# Minibinder mutations against the Doc toxin

The target is the bacterial Doc toxin (death on curing protein).

Target sequence: MSFTVVILHSAKIHLKDLKSYLTRQFSSATWQATYEQLKQAIRRLETQPYVGSIPEEIETLNLSQYRQVICGMNRIIYEVRDQTVYIHIIVDTRKNLQALLLKNLIQ

Starting binder sequence: MSREERARRARRRARRLFEEYAEELKRLAEAGKLSDEVWELKMLYLGFRGAEDGEKAERLARRFFRLFRRVMRALRR

Structure prediction before any mutation:
């Protein structure tokens, strides 16, 4: 079975910010390698949408519709609804997950 | 030795070290120990792997080895 993957506006902003940060603080090569890893992880969700885990921070906040995959040094937070995967958040793993969830998923 | 030759040597050294310690670095990141340092090491490594100009590659190499030594020193604890 194949799922449609939609990269939401919030995640597109996160990617743009990540690109700017990695290019400035490291190199364009760092960004390109990171982006290829992210693309591969997102494509894997087309066939394995439930491979992601539900971290404790998400359970604690009663947001169990969301799942996480770790891709290199970044996390992808997504939800599966019907046959569609919605990518909500793409950020580096250094970010505090609970604060991030409150800011981006609980309005 | 030319700048390009120095950069290539530094890239080979960094690749060897990163690959040799990859599993230990992964374990540290998963355990939350030295997470910022491990994150930066991976970002610097990815920069080396790309064919950057020799000056940028040399700067990234210096950052990588300085940080790597700090991480390895901390691991001896």
């Amino acid at each position: 079975m194949s799922f449609t993957v939609v990269i939401l506006h919030s995640a597109k902003i996160h990617l743009k910010d990540l690109k700017s940060y990695l290019t400035r603080q490291f190199s364009s090569a760092t960004w390109q390698a990171t982006y290829e890893q992210l693309k591969q992880a997102i494509r894997r969700l087309e066939t394995q949408p439930y491979v992601g885990s539900i971290p404790e921070e998400i359970e604690t906040l009663n947001l169990s519709q969301y799942r996480q995959v770790i891709c290199g040094m970044n996390r992808i937070i997504y939800e599966v609804r019907d046959q569609t995967v919605y990518i909500h958040i793409i950020v580096d793993t250094r970010k505090n997950l609970q604060a991030l969830l409150l800011k981006n998923l609980i309005q | 030795m030319s700048r390009e030759e120095r950069a290539r040597r530094a890239r080979r050294r960094a690749r060897r070290l990163f690959e040799e310690y990859a599993e230990e670095l992964k374990r540290l990141a998963e355990a939350g120990k030295l997470s910022d340092e491990v994150w930066e090491l991976k970002m610097l490594y990815l920069g080396f792997r790309g064919a950057e100009d020799g000056e940028k590659a040399e700067r990234l190499a210096r950052r990588f080895f300085r940080l790597f030594r700090r991480v390895m020193r901390a691991l001896r604890r």

All structures here are modelled, and every binding outcome is a prediction drawn from those models, not a measurement.

## Trial 1: Trp39 to Phe and Met43 to Gln

Together, these mutations in the binder's second helix come out ahead of the starting design in the prediction. The smaller ring at 39 still meets the target's Tyr21, Met73, Asp92 and Arg94, but gives up Leu22, Phe26 and a hydrogen bond to the Met73 backbone. Gln43 loses target Met73 while keeping Leu22, Phe26 and Thr30.

Nearby, binder Asp36 trades packing against target Arg94 for a salt bridge, which may offset the losses. Neither mutation can take the credit alone, and the pair becomes the incumbent, the best design so far.

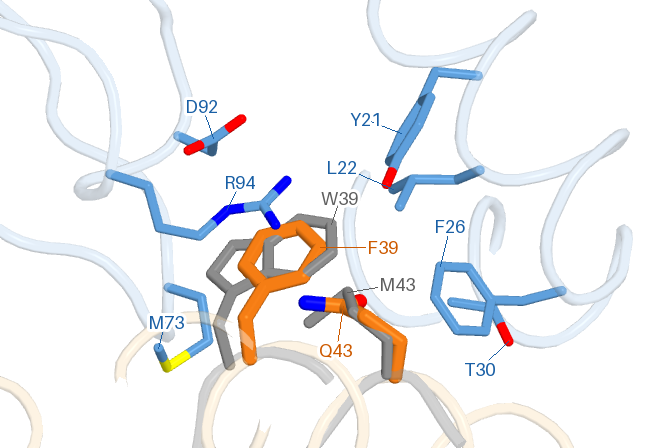
Trp39 to Phe and Met43 to Gln, with old side chains gray, new ones orange and target residues, including Tyr21, Phe26 and Met73, blue. In every panel, a dashed line is a polar contact in that particular model; the discussion ignores those that don't recur across predictions.

## Trial 2: Arg63 to Lys

Lysine at this third-helix position comes out far behind in the prediction. The arginine hydrogen-bonds to the backbone of target Gln25, whereas the variant has no reliable placement on the target. Since the charge is unchanged, arginine's reach and broad hydrogen-bonding tip probably matter.

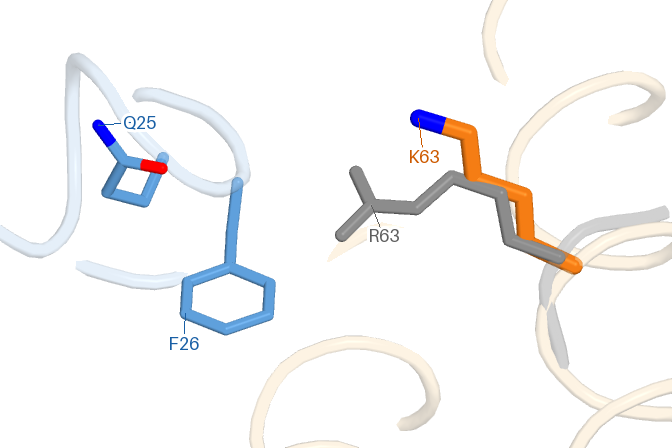
Arg63 to Lys, overlaid on the earlier pose, with target Gln25 and Phe26.

## Trial 3: Leu46 to Gln

The prediction puts this second-helix mutation far behind the incumbent. Leucine rests on Thr30 and Ala33 of a target helix, and with glutamine the binding position becomes uncertain. A polar amide is probably a poor partner for their methyl groups.

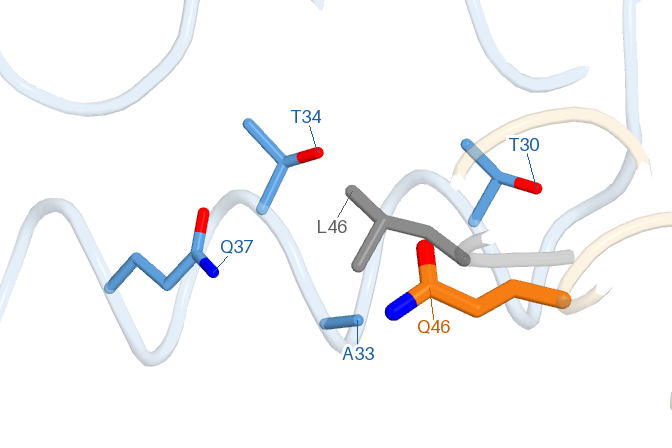
Leu46 to Gln, with target Thr30, Ala33, Thr34 and Gln37.

## Trial 4: Glu40 to Ala

Trimming this second-helix side chain leaves the design far behind in the prediction. Glu40 lies against target Phe26, and the alanine variant yields no trustworthy complex. Glutamate's carbon stem may cover the ring in a way that a single methyl cannot.

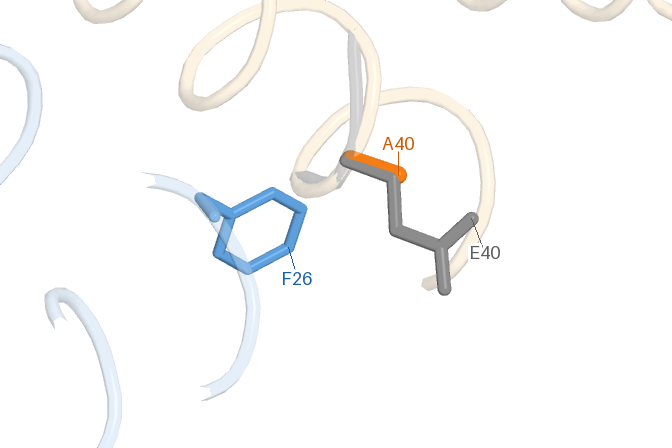
Glu40 to Ala, overlaid on the earlier pose, with target Phe26.

## Trial 5: Asp36 to Ile

Isoleucine here, early in the second helix, comes out far behind in the prediction. It cannot reproduce the aspartate's salt bridge to Arg94 on a target loop, and the model no longer settles on a pose. That charge pair plausibly anchors this end of the helix.

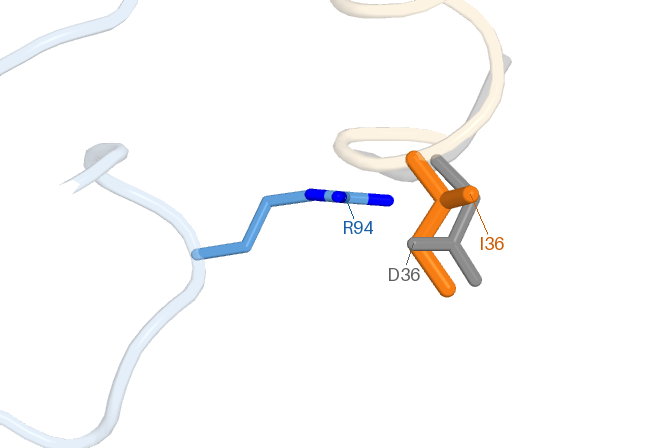
Asp36 to Ile, overlaid on the earlier pose, with target Arg94.

## Trial 6: Arg49 to Ala

With alanine late in the second helix, the design falls far behind in the prediction. Arg49 only grazes target Ala33, yet the variant cannot be placed with confidence. So light a contact does not explain the loss.

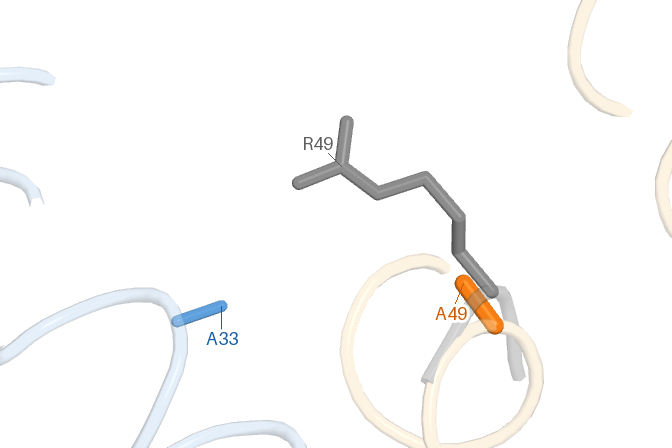
Arg49 to Ala, overlaid on the earlier pose, with target Ala33.

## Trial 7: Lys42 to Tyr

This second-helix mutation comes out far ahead in the prediction. Lysine touches only Met73 of the target. Tyrosine keeps that contact, extends along the same loop to Gly72 and hydrogen-bonds to target Gln37. A flat ring with a polar tip seems well suited to covering the loop while reaching the neighbouring helix. Tyr42 joins the incumbent.

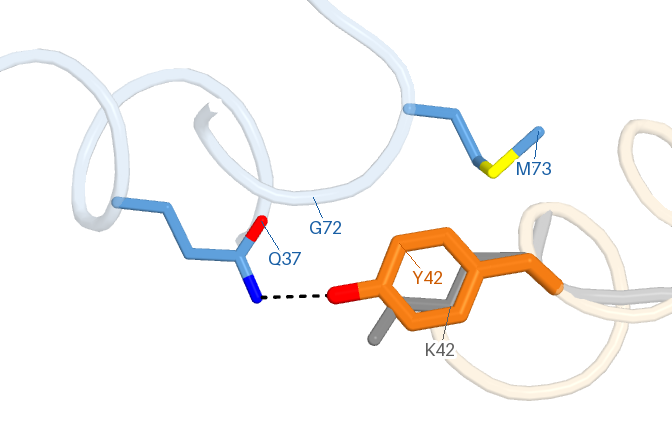
Lys42 to Tyr, with target Gln37, Gly72 and Met73.

## Trial 8: Arg63 to Thr

Threonine in the third helix comes out behind in the prediction. The hydrogen bond to the backbone of target Gln25 disappears, and no lasting contact replaces it. Threonine is presumably too short to span the gap, so the incumbent keeps its arginine.

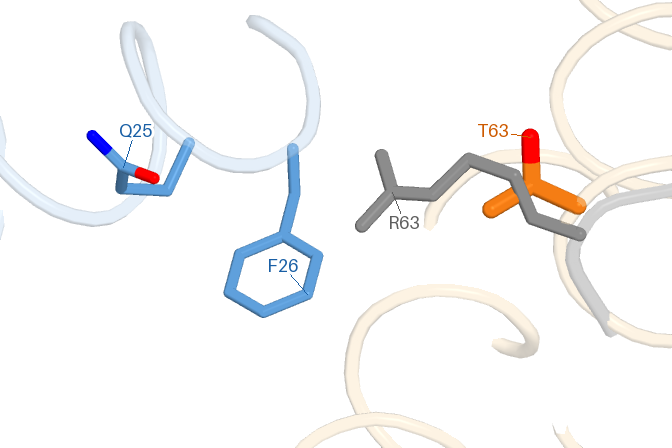
Arg63 to Thr, with target Gln25 and Phe26.

## Trial 9: Phe39 to Gln, Glu40 to Val, Leu44 to Trp and Arg63 to Ser

The prediction places this combination far behind. It replaces the ring beside target Tyr21 and Met73, reshapes both second-helix neighbours of target Phe26, and removes the arginine that reaches target Gln25. No dependable pose emerges, and the blame cannot be divided among the mutations.

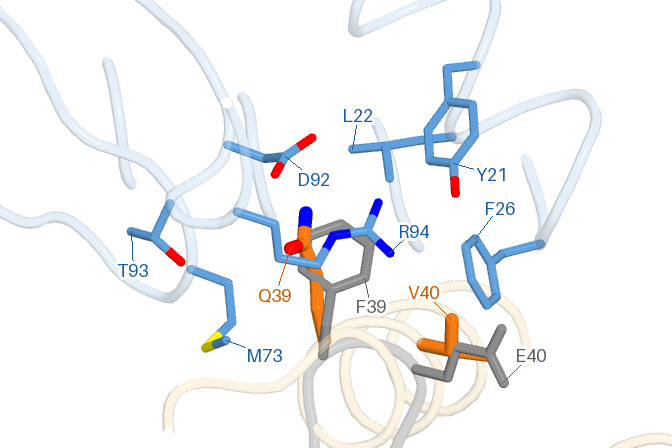
Phe39 to Gln and Glu40 to Val, overlaid on the earlier pose, with target Tyr21, Phe26 and Met73.

## Trial 10: Gln43 to Met

Restoring the original methionine puts the design behind the incumbent in the prediction. Both residues touch target Leu22, Phe26 and Thr30, and both hydrogen-bond to Thr30 through their backbone. Binder Arg63 even gains contact with target Phe26. Glutamine is thus favored in this setting, though the contacts do not show why.

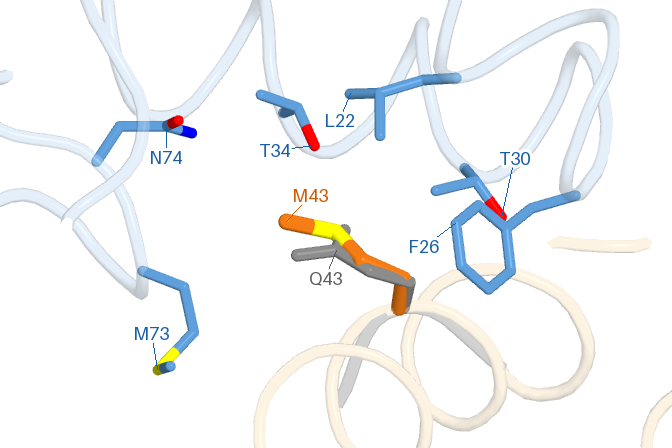
Gln43 to Met, with target Leu22, Phe26 and Thr30.

## Trial 11: Phe18 to Tyr, Asp36 to Glu, Lys56 to Gln and Arg77 to Gln

As a group, these mutations come out ahead in the prediction. The longer Glu36 keeps the salt bridge to target Arg94 and also packs against it. Gln56, in the third helix, brushes target Ser27, and binder Arg63 now leans on target Phe26. Position 18 in the first helix and position 77 at the tail make no lasting target contact before or after.

Glu36 is a plausible contributor, but its effect is not isolated. All four mutations enter the incumbent.

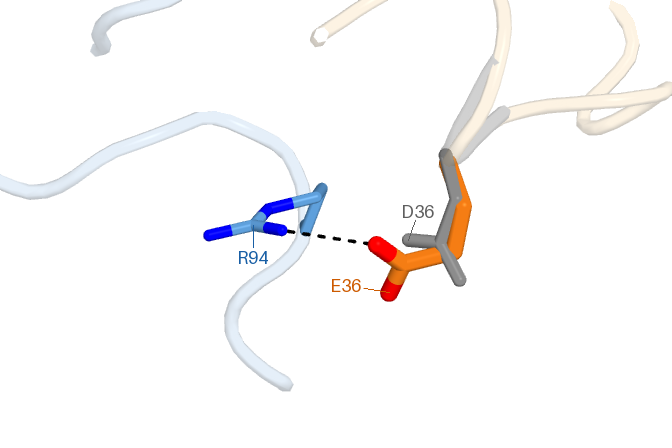
Asp36 to Glu, with target Arg94.

## Trial 12: Glu36 to Ile, Glu40 to Asp, Ala51 to Lys and Arg63 to His

This set lands far behind in the prediction. Ile36 loses target Arg94, and His63 loses target Gln25 and Phe26. Asp40 still meets target Phe26, while Lys51, in a binder loop, skims target Ala29 as alanine does. The losses at 36 and 63 are the likeliest causes, consistent with the single mutations there.

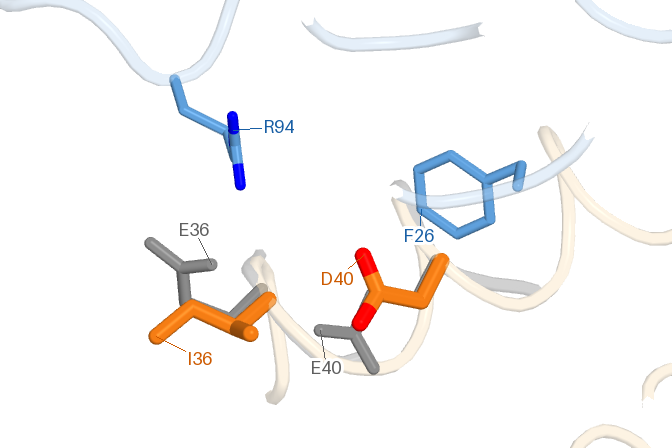
Glu40 to Asp and Glu36 to Ile, with target Phe26 and Arg94.

## Trial 13: Gln43 to Glu and Leu46 to Lys

These second-helix mutations come out far behind in the prediction. The original residues cover the target's uncharged Leu22, Phe26, Thr30 and Ala33, and the variant finds no convincing pose. Shielding either new charge from water there could be costly.

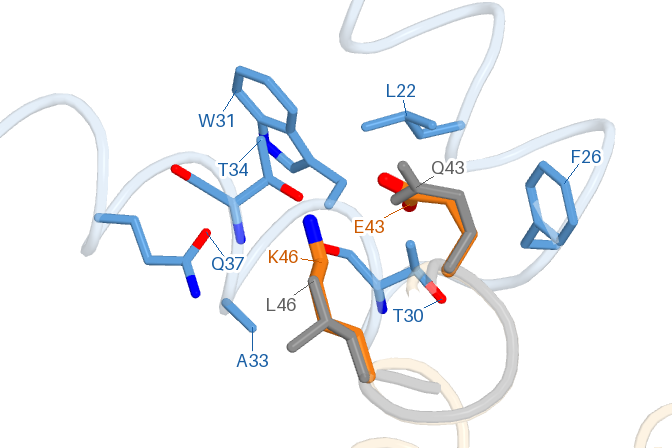
Gln43 to Glu and Leu46 to Lys, overlaid on the earlier pose, with target Phe26, Thr30 and Ala33.

## Trial 14: Tyr42 to Phe and Gln43 to Phe

Adjacent phenylalanines leave the design far behind in the prediction. Phe42 lacks the hydroxyl needed to hydrogen-bond to target Gln37, and Phe43 may crowd target Leu22, Phe26 and Thr30. The modelled complex is too uncertain to show which matters more.

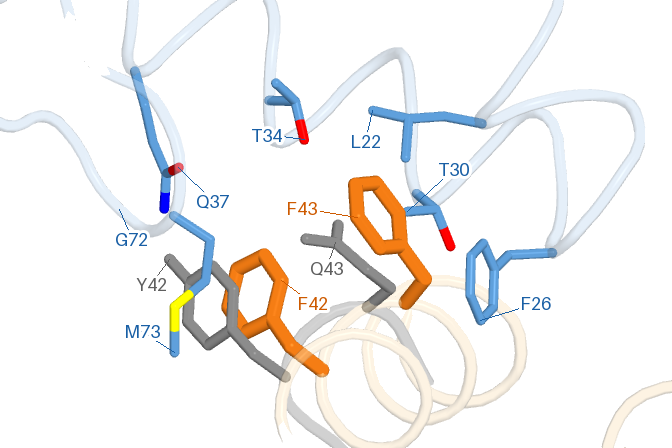
Tyr42 to Phe and Gln43 to Phe, overlaid on the earlier pose, with target Phe26, Thr30 and Gln37.

## Trial 15: Phe39 to Gln, Leu46 to Ile, Gly47 to Ala and Gln56 to Tyr

In the prediction, this variant finishes far behind. It removes the ring at 39, which in the incumbent also reaches target Phe26, and enlarges the residue beside target Ser27. It also alters both Leu46 and Gly47, whose backbone hydrogen-bonds to target Thr30. No clear pose results. Lost aromatic packing or crowding near Thr30 could each contribute.

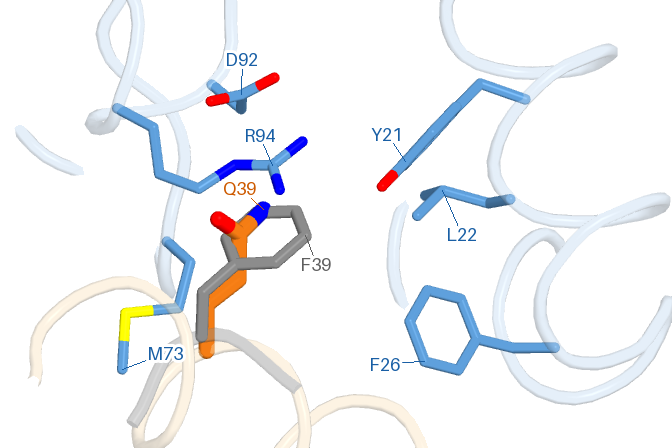
Phe39 to Gln, overlaid on the earlier pose, with target Tyr21, Phe26, Met73 and Arg94.

## Trial 16: Glu36 to Leu, Val38 to Leu, Tyr42 to Phe and Arg49 to Glu

These second-helix mutations together come out far behind in the prediction. They remove the groups that pair with target Arg94 and Gln37, enlarge a residue grazing target Met73, and reverse a charge that now has no steady target partner. The binder's placement becomes unreliable, perhaps through the lost polar anchors.

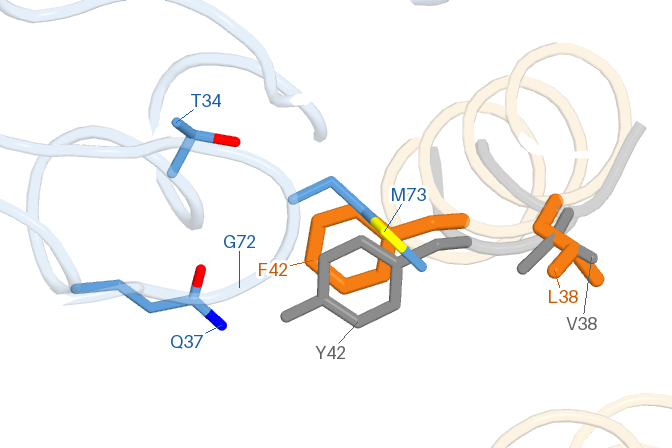
Tyr42 to Phe and Val38 to Leu, overlaid on the earlier pose, with target Gln37, Gly72 and Met73.

## Trial 17: Gln43 to Asp

Aspartate drops the design far behind in the prediction. Glutamine's fit against target Leu22, Phe26 and Thr30 gives way to an unresolved pose. A short, charged side chain probably suits this largely nonpolar patch poorly, and aspartate also tends to weaken helices.

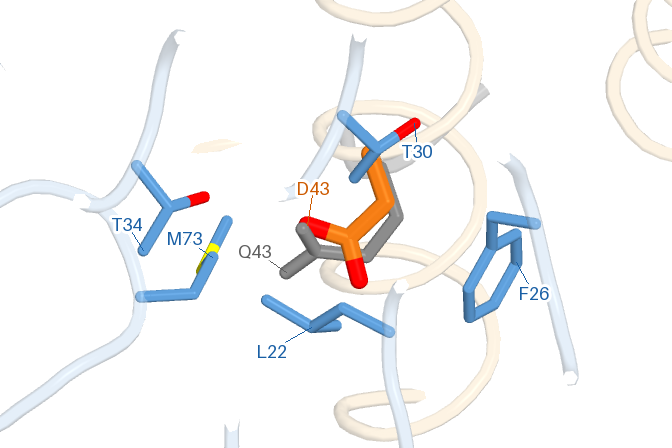
Gln43 to Asp, overlaid on the earlier pose, with target Leu22, Phe26 and Thr30.

## Trial 18: Tyr42 to Val, Leu46 to Ile, Gly47 to Asn and Gln56 to Leu

The prediction leaves this combination far behind the incumbent. The binder shifts to another target surface, where Val42 meets Leu101 and Leu105, Ile46 meets Ser10 and Asn104, Asn47 hydrogen-bonds to His9 and Ser10, and Leu56 makes only glancing contacts. Losing the tyrosine and filling the space at glycine may spoil the original fit, and the new contacts do not compensate.

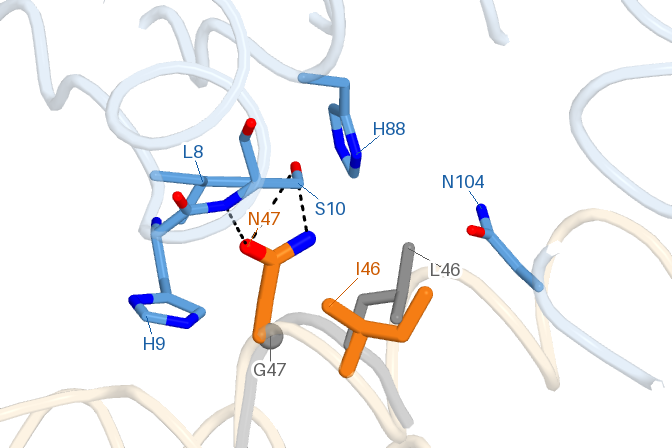
Gly47 to Asn and Leu46 to Ile, with the old binder overlaid on the new pose beside target Leu8, His9, Ser10 and Asn104.

## Trial 19: Leu46 to Glu

Glutamate comes out far behind in the prediction. It keeps leucine's contact with target Ala33 but loses Thr30. As with glutamine, a polar tip seems a poor substitute for a hydrocarbon one on this stretch of target helix.

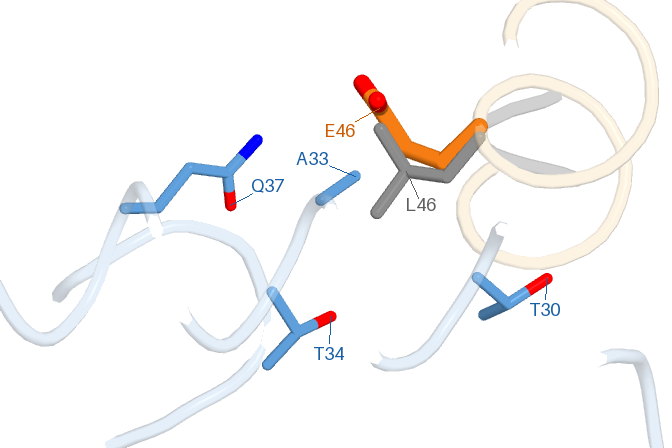
Leu46 to Glu, with target Thr30, Ala33, Thr34 and Gln37.

## The final design

The best design is the incumbent from trial 11, which carries Tyr18, Glu36, Phe39, Tyr42, Gln43, Gln56 and Gln77. It comes out far ahead of the starting design in the prediction, with a confidently modelled interface.

Final binder sequence: MSREERARRARRRARRLYEEYAEELKRLAEAGKLSEEVFELYQLYLGFRGAEDGEQAERLARRFFRLFRRVMRALRQ

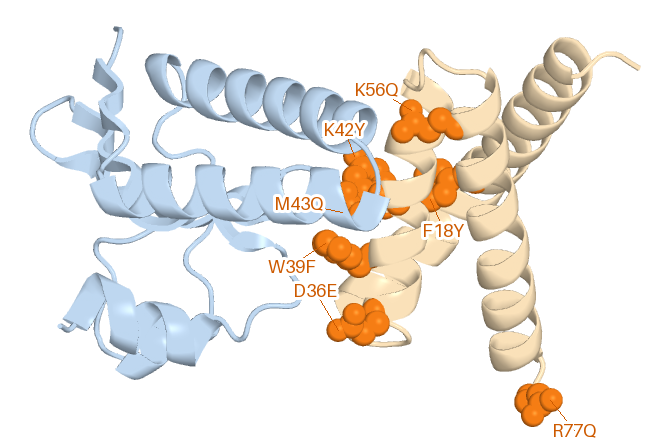
The final complex, with the target pale blue, the binder pale orange and side chains that differ from the start as orange spheres.

## What this target wants from a binder

The predictions favor a binder whose second helix covers the target's Phe26, Thr30 and Met73, supported by polar anchors. These are an acid at binder position 36 for target Arg94, tyrosine at 42 for target Gln37 and the Gly72–Met73 loop, and third-helix arginine at 63 for the target's Gln25 backbone.

For packing, they favor an aromatic ring at 39, neutral glutamine at 43 and leucine at 46, with Glu40 and Leu44 against target Phe26 and Gly47 close to target Thr30. The evidence at 39, 44 and 47 is less direct, since those positions change only alongside others.

The predictions disfavor hydrophobic replacements at 36, alanine at 40, acids at 43, polar or charged residues at 46 and shorter side chains at 63. They also support keeping binder Arg49, although its contacts give no clear reason.